# Designing a minibinder against N-alpha-acetyltransferase 60

The target is N-alpha-acetyltransferase 60 from unclassified Gammaproteobacteria: MIAKVSELMEIREMSKEDLFQVNIIEKNSYDFPWSDKVLEECLEYNYDCYVAAHENLIFGYLISKISFPESHILNLTVDSNYRNNGIGSQLLDLTLSKSGLIGSKVIFLETRKTNDTAIYLYNKYEFKKVGIRPNYYKTKDGKEDAIVYCKRLDLSRT

The starting binder has 88 residues: MRFAERRRRNPEYRRLVEAAETRLRVEFLLRRAHGLGGYGSLDPEGEARFRRWARESFREYEEIAERAETAEEFEALVEELRERRRRQ

The binder's second helix lies across a largely nonpolar patch formed by target W34, C42, Y47, H72 and L74. Around it are the target's aromatic F68, Y136 and Y137 and charged E41, K65, E70 and R133. All structures and binding changes here come from a model's predictions, not from measurements.

Each candidate is made from the working design, the best so far, and compared with it. Substituted positions always belong to the binder.

1. Is it harmful to change R to V at position 32, A to Y at 33 and R to Y at 51? R32 forms a salt bridge with target E41, A33 rests on target W34, and R51 has no lasting contact. Yes, predicted binding falls sharply, and no reliable complex emerges. A lost charge pair or crowding beside target W34 could be responsible.

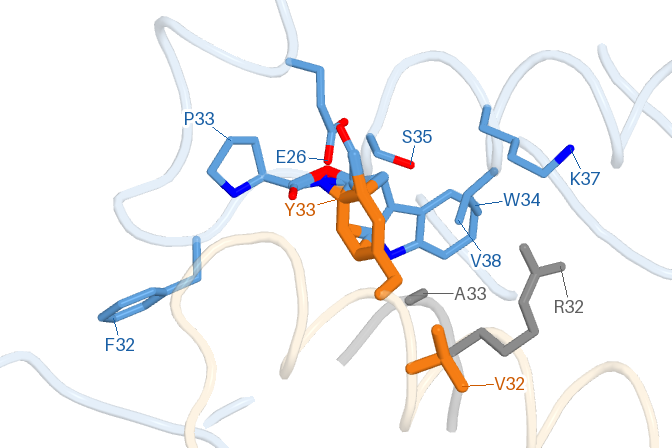
Binder A33 to Y and R32 to V near target W34, K37 and V38, with old side chains gray, new ones orange and target residues blue. These views use one predicted model apiece and draw its polar contacts as dashes; only those that persist from model to model count as bonds in the text.

2. What happens to affinity with R to E at position 15 and L to V at 36? R15, on the second helix, touches target F68, and L36, in the following loop, touches target Y136. Predicted affinity rises, and this becomes the working design. E15 meets target P69 and forms a salt bridge with target K105, while V36 keeps the tyrosine contact. Binder R23 stops packing against target E70. The new charge pair plausibly helps, though neither substitution is tested alone.

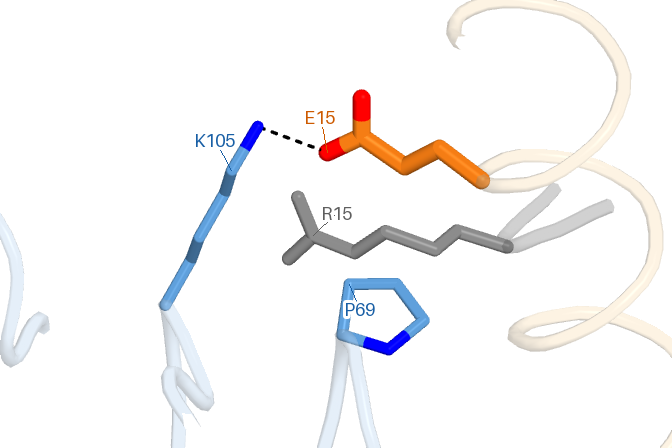
Binder R15 to E beside target P69 and K105, with the old binder overlaid on the new pose.

3. Would E to M at position 18 and V to E at 26 be worth keeping? E18 grazes target F68 and P69, and V26 sits against target H72 and L74. No, modelled binding declines. M18 packs against target F68, and E26 keeps the valine's neighbors. Partly burying a carboxylate beside leucine may cost more than the methionine gains.

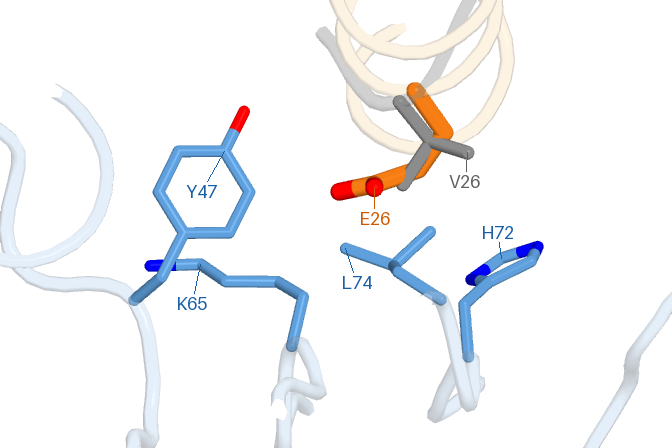
Binder V26 to E among target Y47, K65, H72 and L74.

4. Is the binder better, worse or equivalent with V to N at position 26, L to F at 29 and H to T at 34? V26 touches target H72 and L74, and L29 touches target C42, Y47 and L74. H34 lies against target W34 and Y137, hydrogen bonding to the tryptophan. It is predicted to be far worse, with no dependable placement. Changing polarity and shape at several central positions probably spoils the fit.

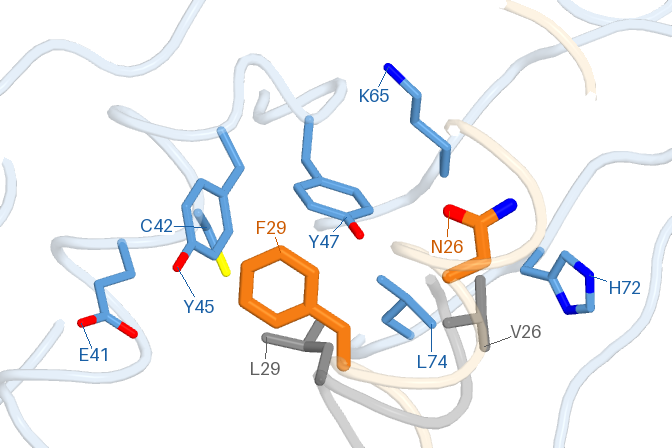
Binder L29 to F and V26 to N near target C42, Y47, H72 and L74.

5. Would you agree that E to V at position 15, E to D at 18 and R to I at 32 make a better binder? E15 pairs with target K105, E18 brushes target F68 and P69, and R32 pairs with target E41 while resting on target V38. The prediction disagrees: binding is much worse and the pose uncertain. Removing both salt bridges is a likely cause.

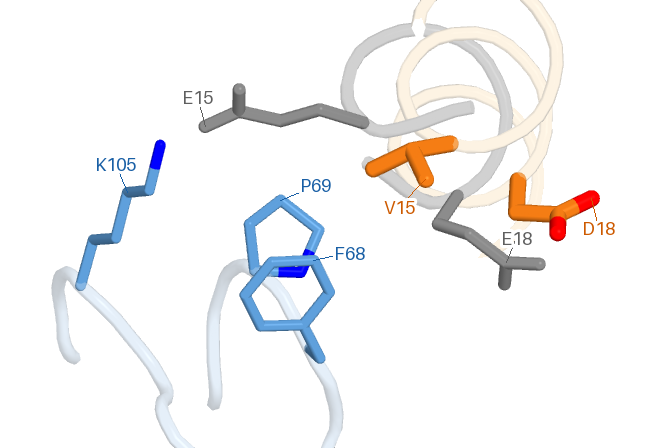
Binder E15 to V and E18 to D near target F68, P69 and K105.

6. Does binding suffer with E to R at position 18 and V to R at 26? E18 lightly meets target F68 and P69, while V26 fits against target H72 and L74. Yes, computed binding suffers greatly, and the model cannot place the binder reliably. Long, charged arginine may be a poor match for the space valine fills.

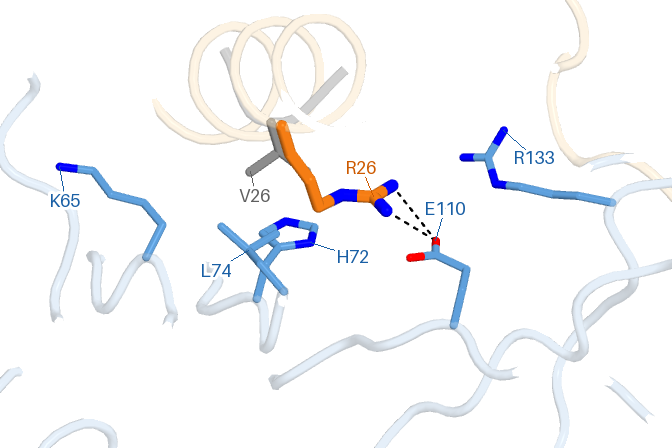
Binder V26 to R near target K65, H72, L74, E110 and R133.

7. How does affinity respond to R to E at position 25, E to K at 27 and A to I at 33? R25 makes a backbone hydrogen bond with target Y47, E27 pairs with target R133, and A33 touches target W34. Expected affinity falls steeply, leaving no trustworthy pose. Lysine could repel the target's arginine, and branched isoleucine may not fit where alanine does.

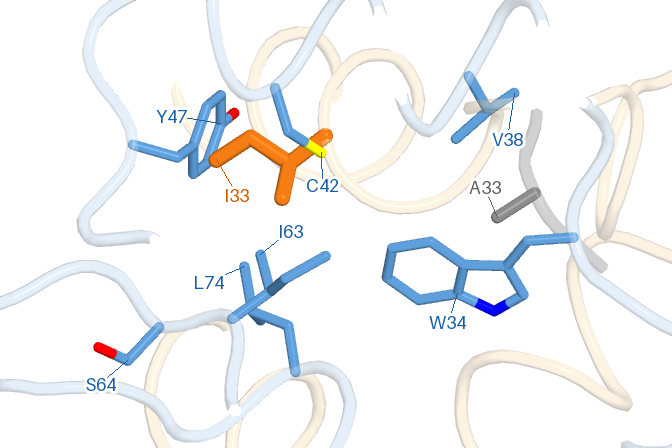
Binder A33 to I near target W34, V38 and L74, with the candidate overlaid on the earlier pose.

8. Would it pay to adopt R to E at both positions 14 and 32? R14 has no stable target contact, while R32 lies on target V38, near target K37 and paired with target E41. No, predicted binding declines drastically, with no settled complex. An acid at 32 might suit the nearby lysine, but turning attraction to target E41 into repulsion probably matters more.

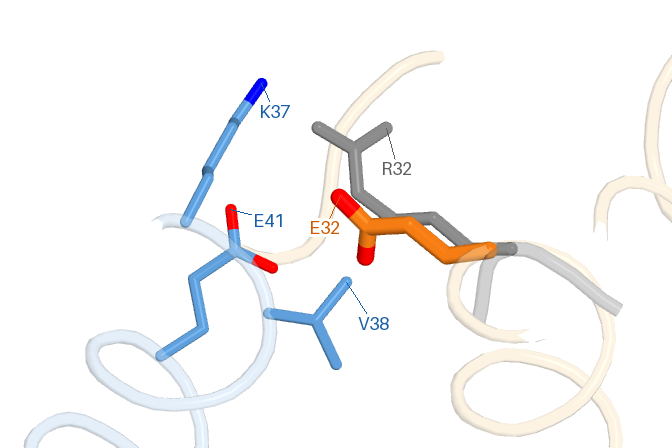
Binder R32 to E beside target K37, V38 and E41.

9. How would you rate V to L at position 26, R to T at 32 and V to I at 36? V26 contacts target H72 and L74, R32 contacts target V38 and E41, and V36 contacts target Y136. This is a far worse binder in the model, and its placement is unresolved. Both valine substitutions stay hydrophobic, so the lost salt bridge is a natural suspect, although added bulk may contribute.

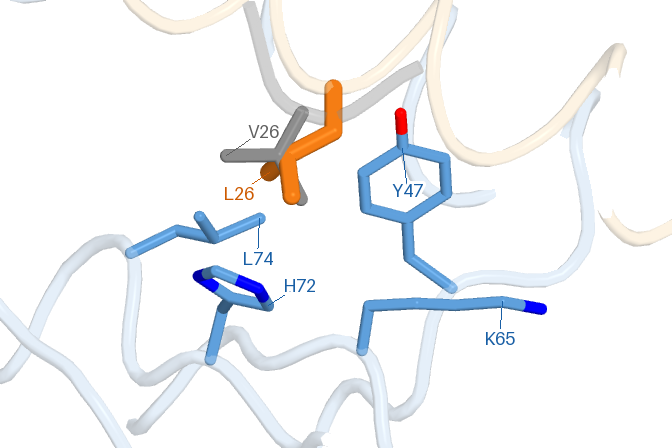
Binder V26 to L among target Y47, K65, H72 and L74.

10. Is it fair to claim better binding from R to E at position 14, V to I at 17 and R to E at 67? The first two sit on the second helix and the last on the third, all without steady target contact. No, predicted binding is worse. The new residues also lack such contact, although binder E75 now touches target Y45. The contacts do not explain the decline.

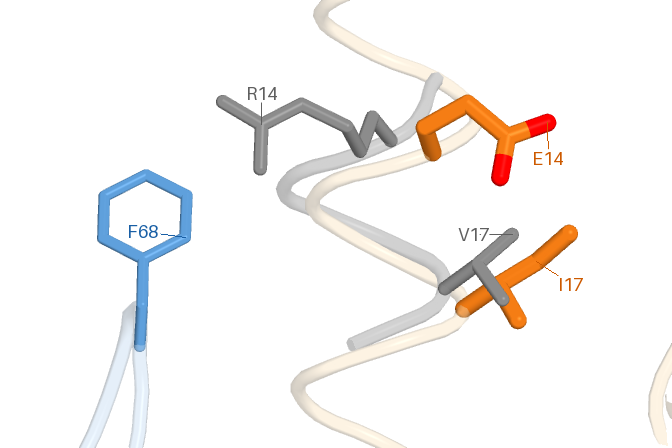
Binder R14 to E and V17 to I near target F68.

11. Is it deleterious to change L to H at position 29, R to Y at 32 and H to W at 34? L29 nestles against target C42, Y47 and L74, R32 pairs with target E41, and H34 hydrogen bonds to target W34. Yes, it is predicted to be severely so, with no clear binding arrangement. Nonpolar packing, a salt bridge and a hydrogen bond may all be disrupted together.

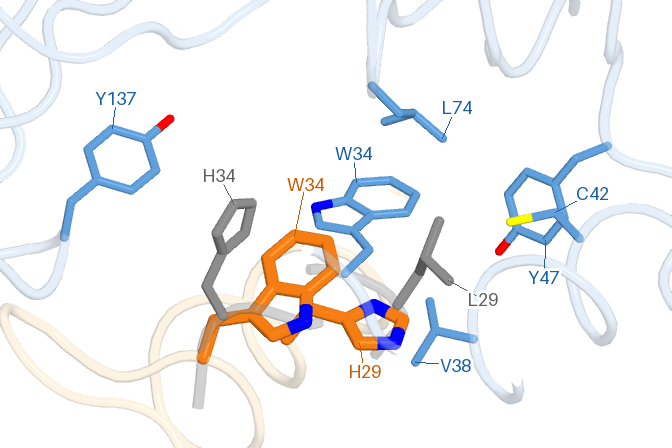
Binder H34 to W and L29 to H near target W34, Y47 and Y137, with the candidate overlaid on the earlier pose.

12. What becomes of affinity with E to D at position 18, A to S at 33 and V to I at 36? E18 skims target F68 and P69, A33 meets target W34, and V36 meets target Y136. Modelled affinity falls. S33 and I36 keep those partners, while D18 skims only target F68. Serine's hydroxyl may suit the nonpolar surroundings poorly, but such similar contacts give no firm explanation.

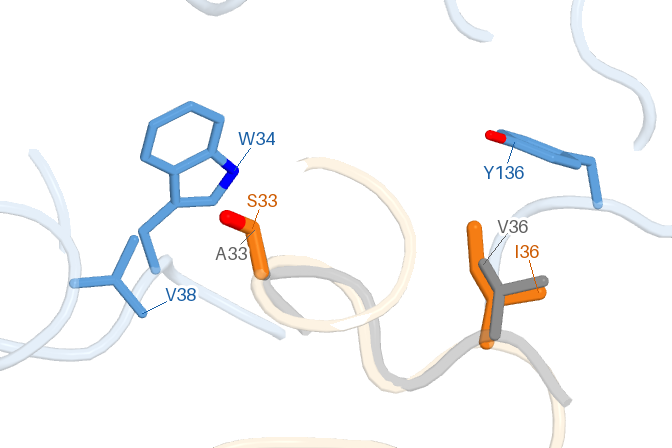
Binder A33 to S and V36 to I near target W34, V38 and Y136.

13. Are R to A at position 7, R to G at 25 and L to Q at 42 worth adopting? R25 has its backbone hydrogen bond with target Y47, while R7 in the first helix and L42 in a loop have no regular target partner. Yes, predicted binding improves, and all three enter the working design. G25 only grazes target Y47, and binder R51 now approaches the like-charged target K37. Neither shift looks favorable, so the gain remains unexplained.

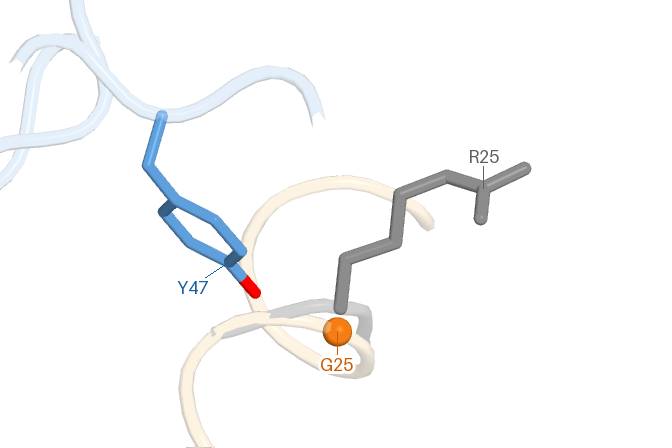
Binder R25 to G beside target Y47.

14. Do L to V at position 30 and R to D at 32 give a better, worse or equivalent binder? L30 lies against target W34 and L74, and R32 reaches target V38 and E41. They give a much worse predicted binder, without a reliable pose. Shorter valine may leave a gap, and aspartate probably repels target E41.

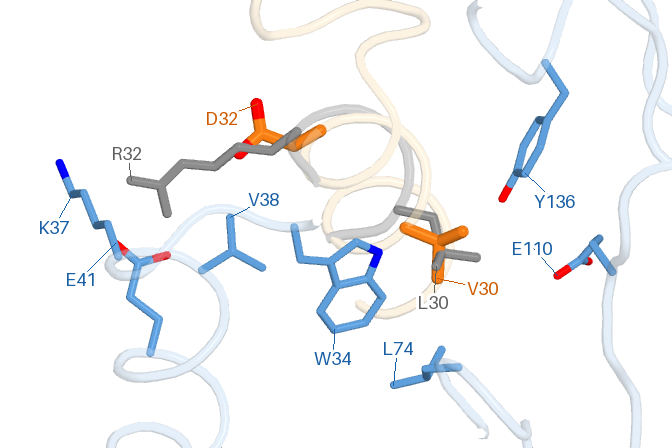
Binder L30 to V and R32 to D near target W34, V38, E41 and L74.

15. Would you accept that E to P at position 18 and R to M at 86 improve binding? E18 just reaches target F68, and R86, on the fourth helix, sits near the like-charged target R133. No, computed binding is far worse, and the complex is uncertain. Proline probably distorts the second helix, outweighing any relief of repulsion at 86.

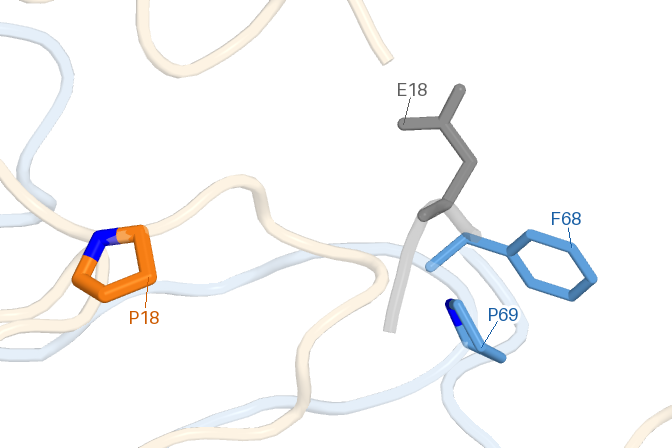
Binder E18 to P near target F68 and P69, with the candidate overlaid on the earlier pose.

16. Is binding harmed by E to D at position 27, S to A at 41 and R to L at 85? In the working design, none of these residues, in the second helix, a loop and the fourth helix respectively, holds a steady target contact. No, the set is predicted to be advantageous and is carried forward. A41 now packs against target K37, while D27 and L85 have no lasting partner. Alanine's methyl group may suit the lysine's hydrocarbon stem, though its contribution is not isolated.

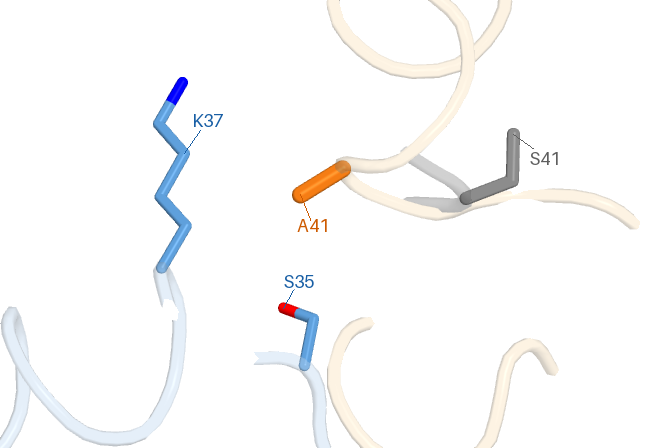
Binder S41 to A near target S35 and K37, with the old binder overlaid on the new pose.

17. Where does affinity go with A to L at position 65 and E to R at 79? These sit on the third and fourth helices, with no consistent target contact. Predicted affinity holds about steady, and the working design is unchanged. Neither new side chain engages the target, which probably explains the indifference.

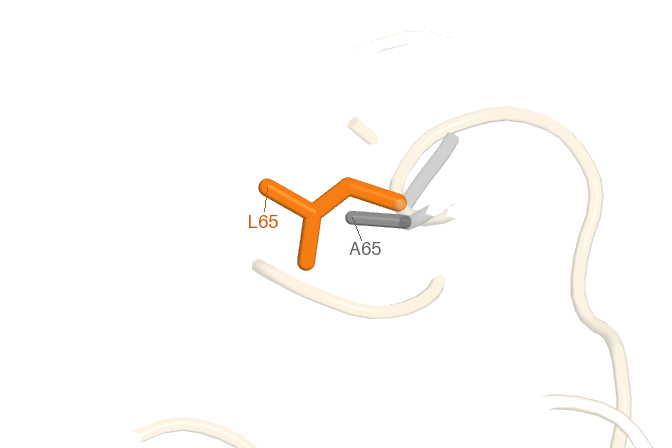
Binder A65 to L, with no target residue close enough to be drawn.

The best design overall is candidate 16, which also carries the substitutions of candidates 2 and 13 and is predicted to bind far better than the start: MRFAERARRNPEYRELVEAAETRLGVDFLLRRAHGVGGYGAQDPEGEARFRRWARESFREYEEIAERAETAEEFEALVEELRERLRRQ

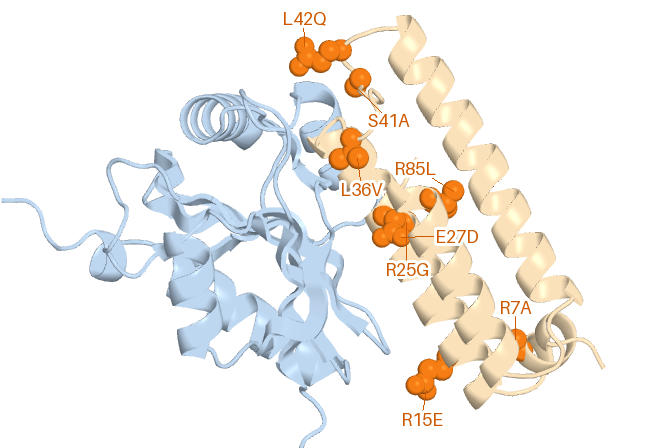
The final complex, with the target pale blue, the binder pale orange and side chains that differ from the start as orange spheres.

The predictions favor a helix with a closely fitted nonpolar face. Binder V26 meets target H72 and L74, L29 meets target C42 and Y47, L30 meets target W34 and L74, and small A33 rests on target W34. Binder H34 adds a hydrogen bond to that tryptophan and packs against target Y137.

Around this core, they favor complementary charges: an acid at binder position 15 for target K105, and arginines at 23 and 32 for target E70 and E41. Alanines at 19 and 41 supply small contacts at the edges. Some like charges are tolerated, since binder R32 and R51 remain near target K37, and binder R82 and R86 near target R133.

The predictions argue against replacing R32, putting polar or larger side chains at 26 or 33, reshaping 29, 30 or 34, or placing proline within the contact helix. Every candidate combines substitutions, so these preferences are inferences from the overall pattern.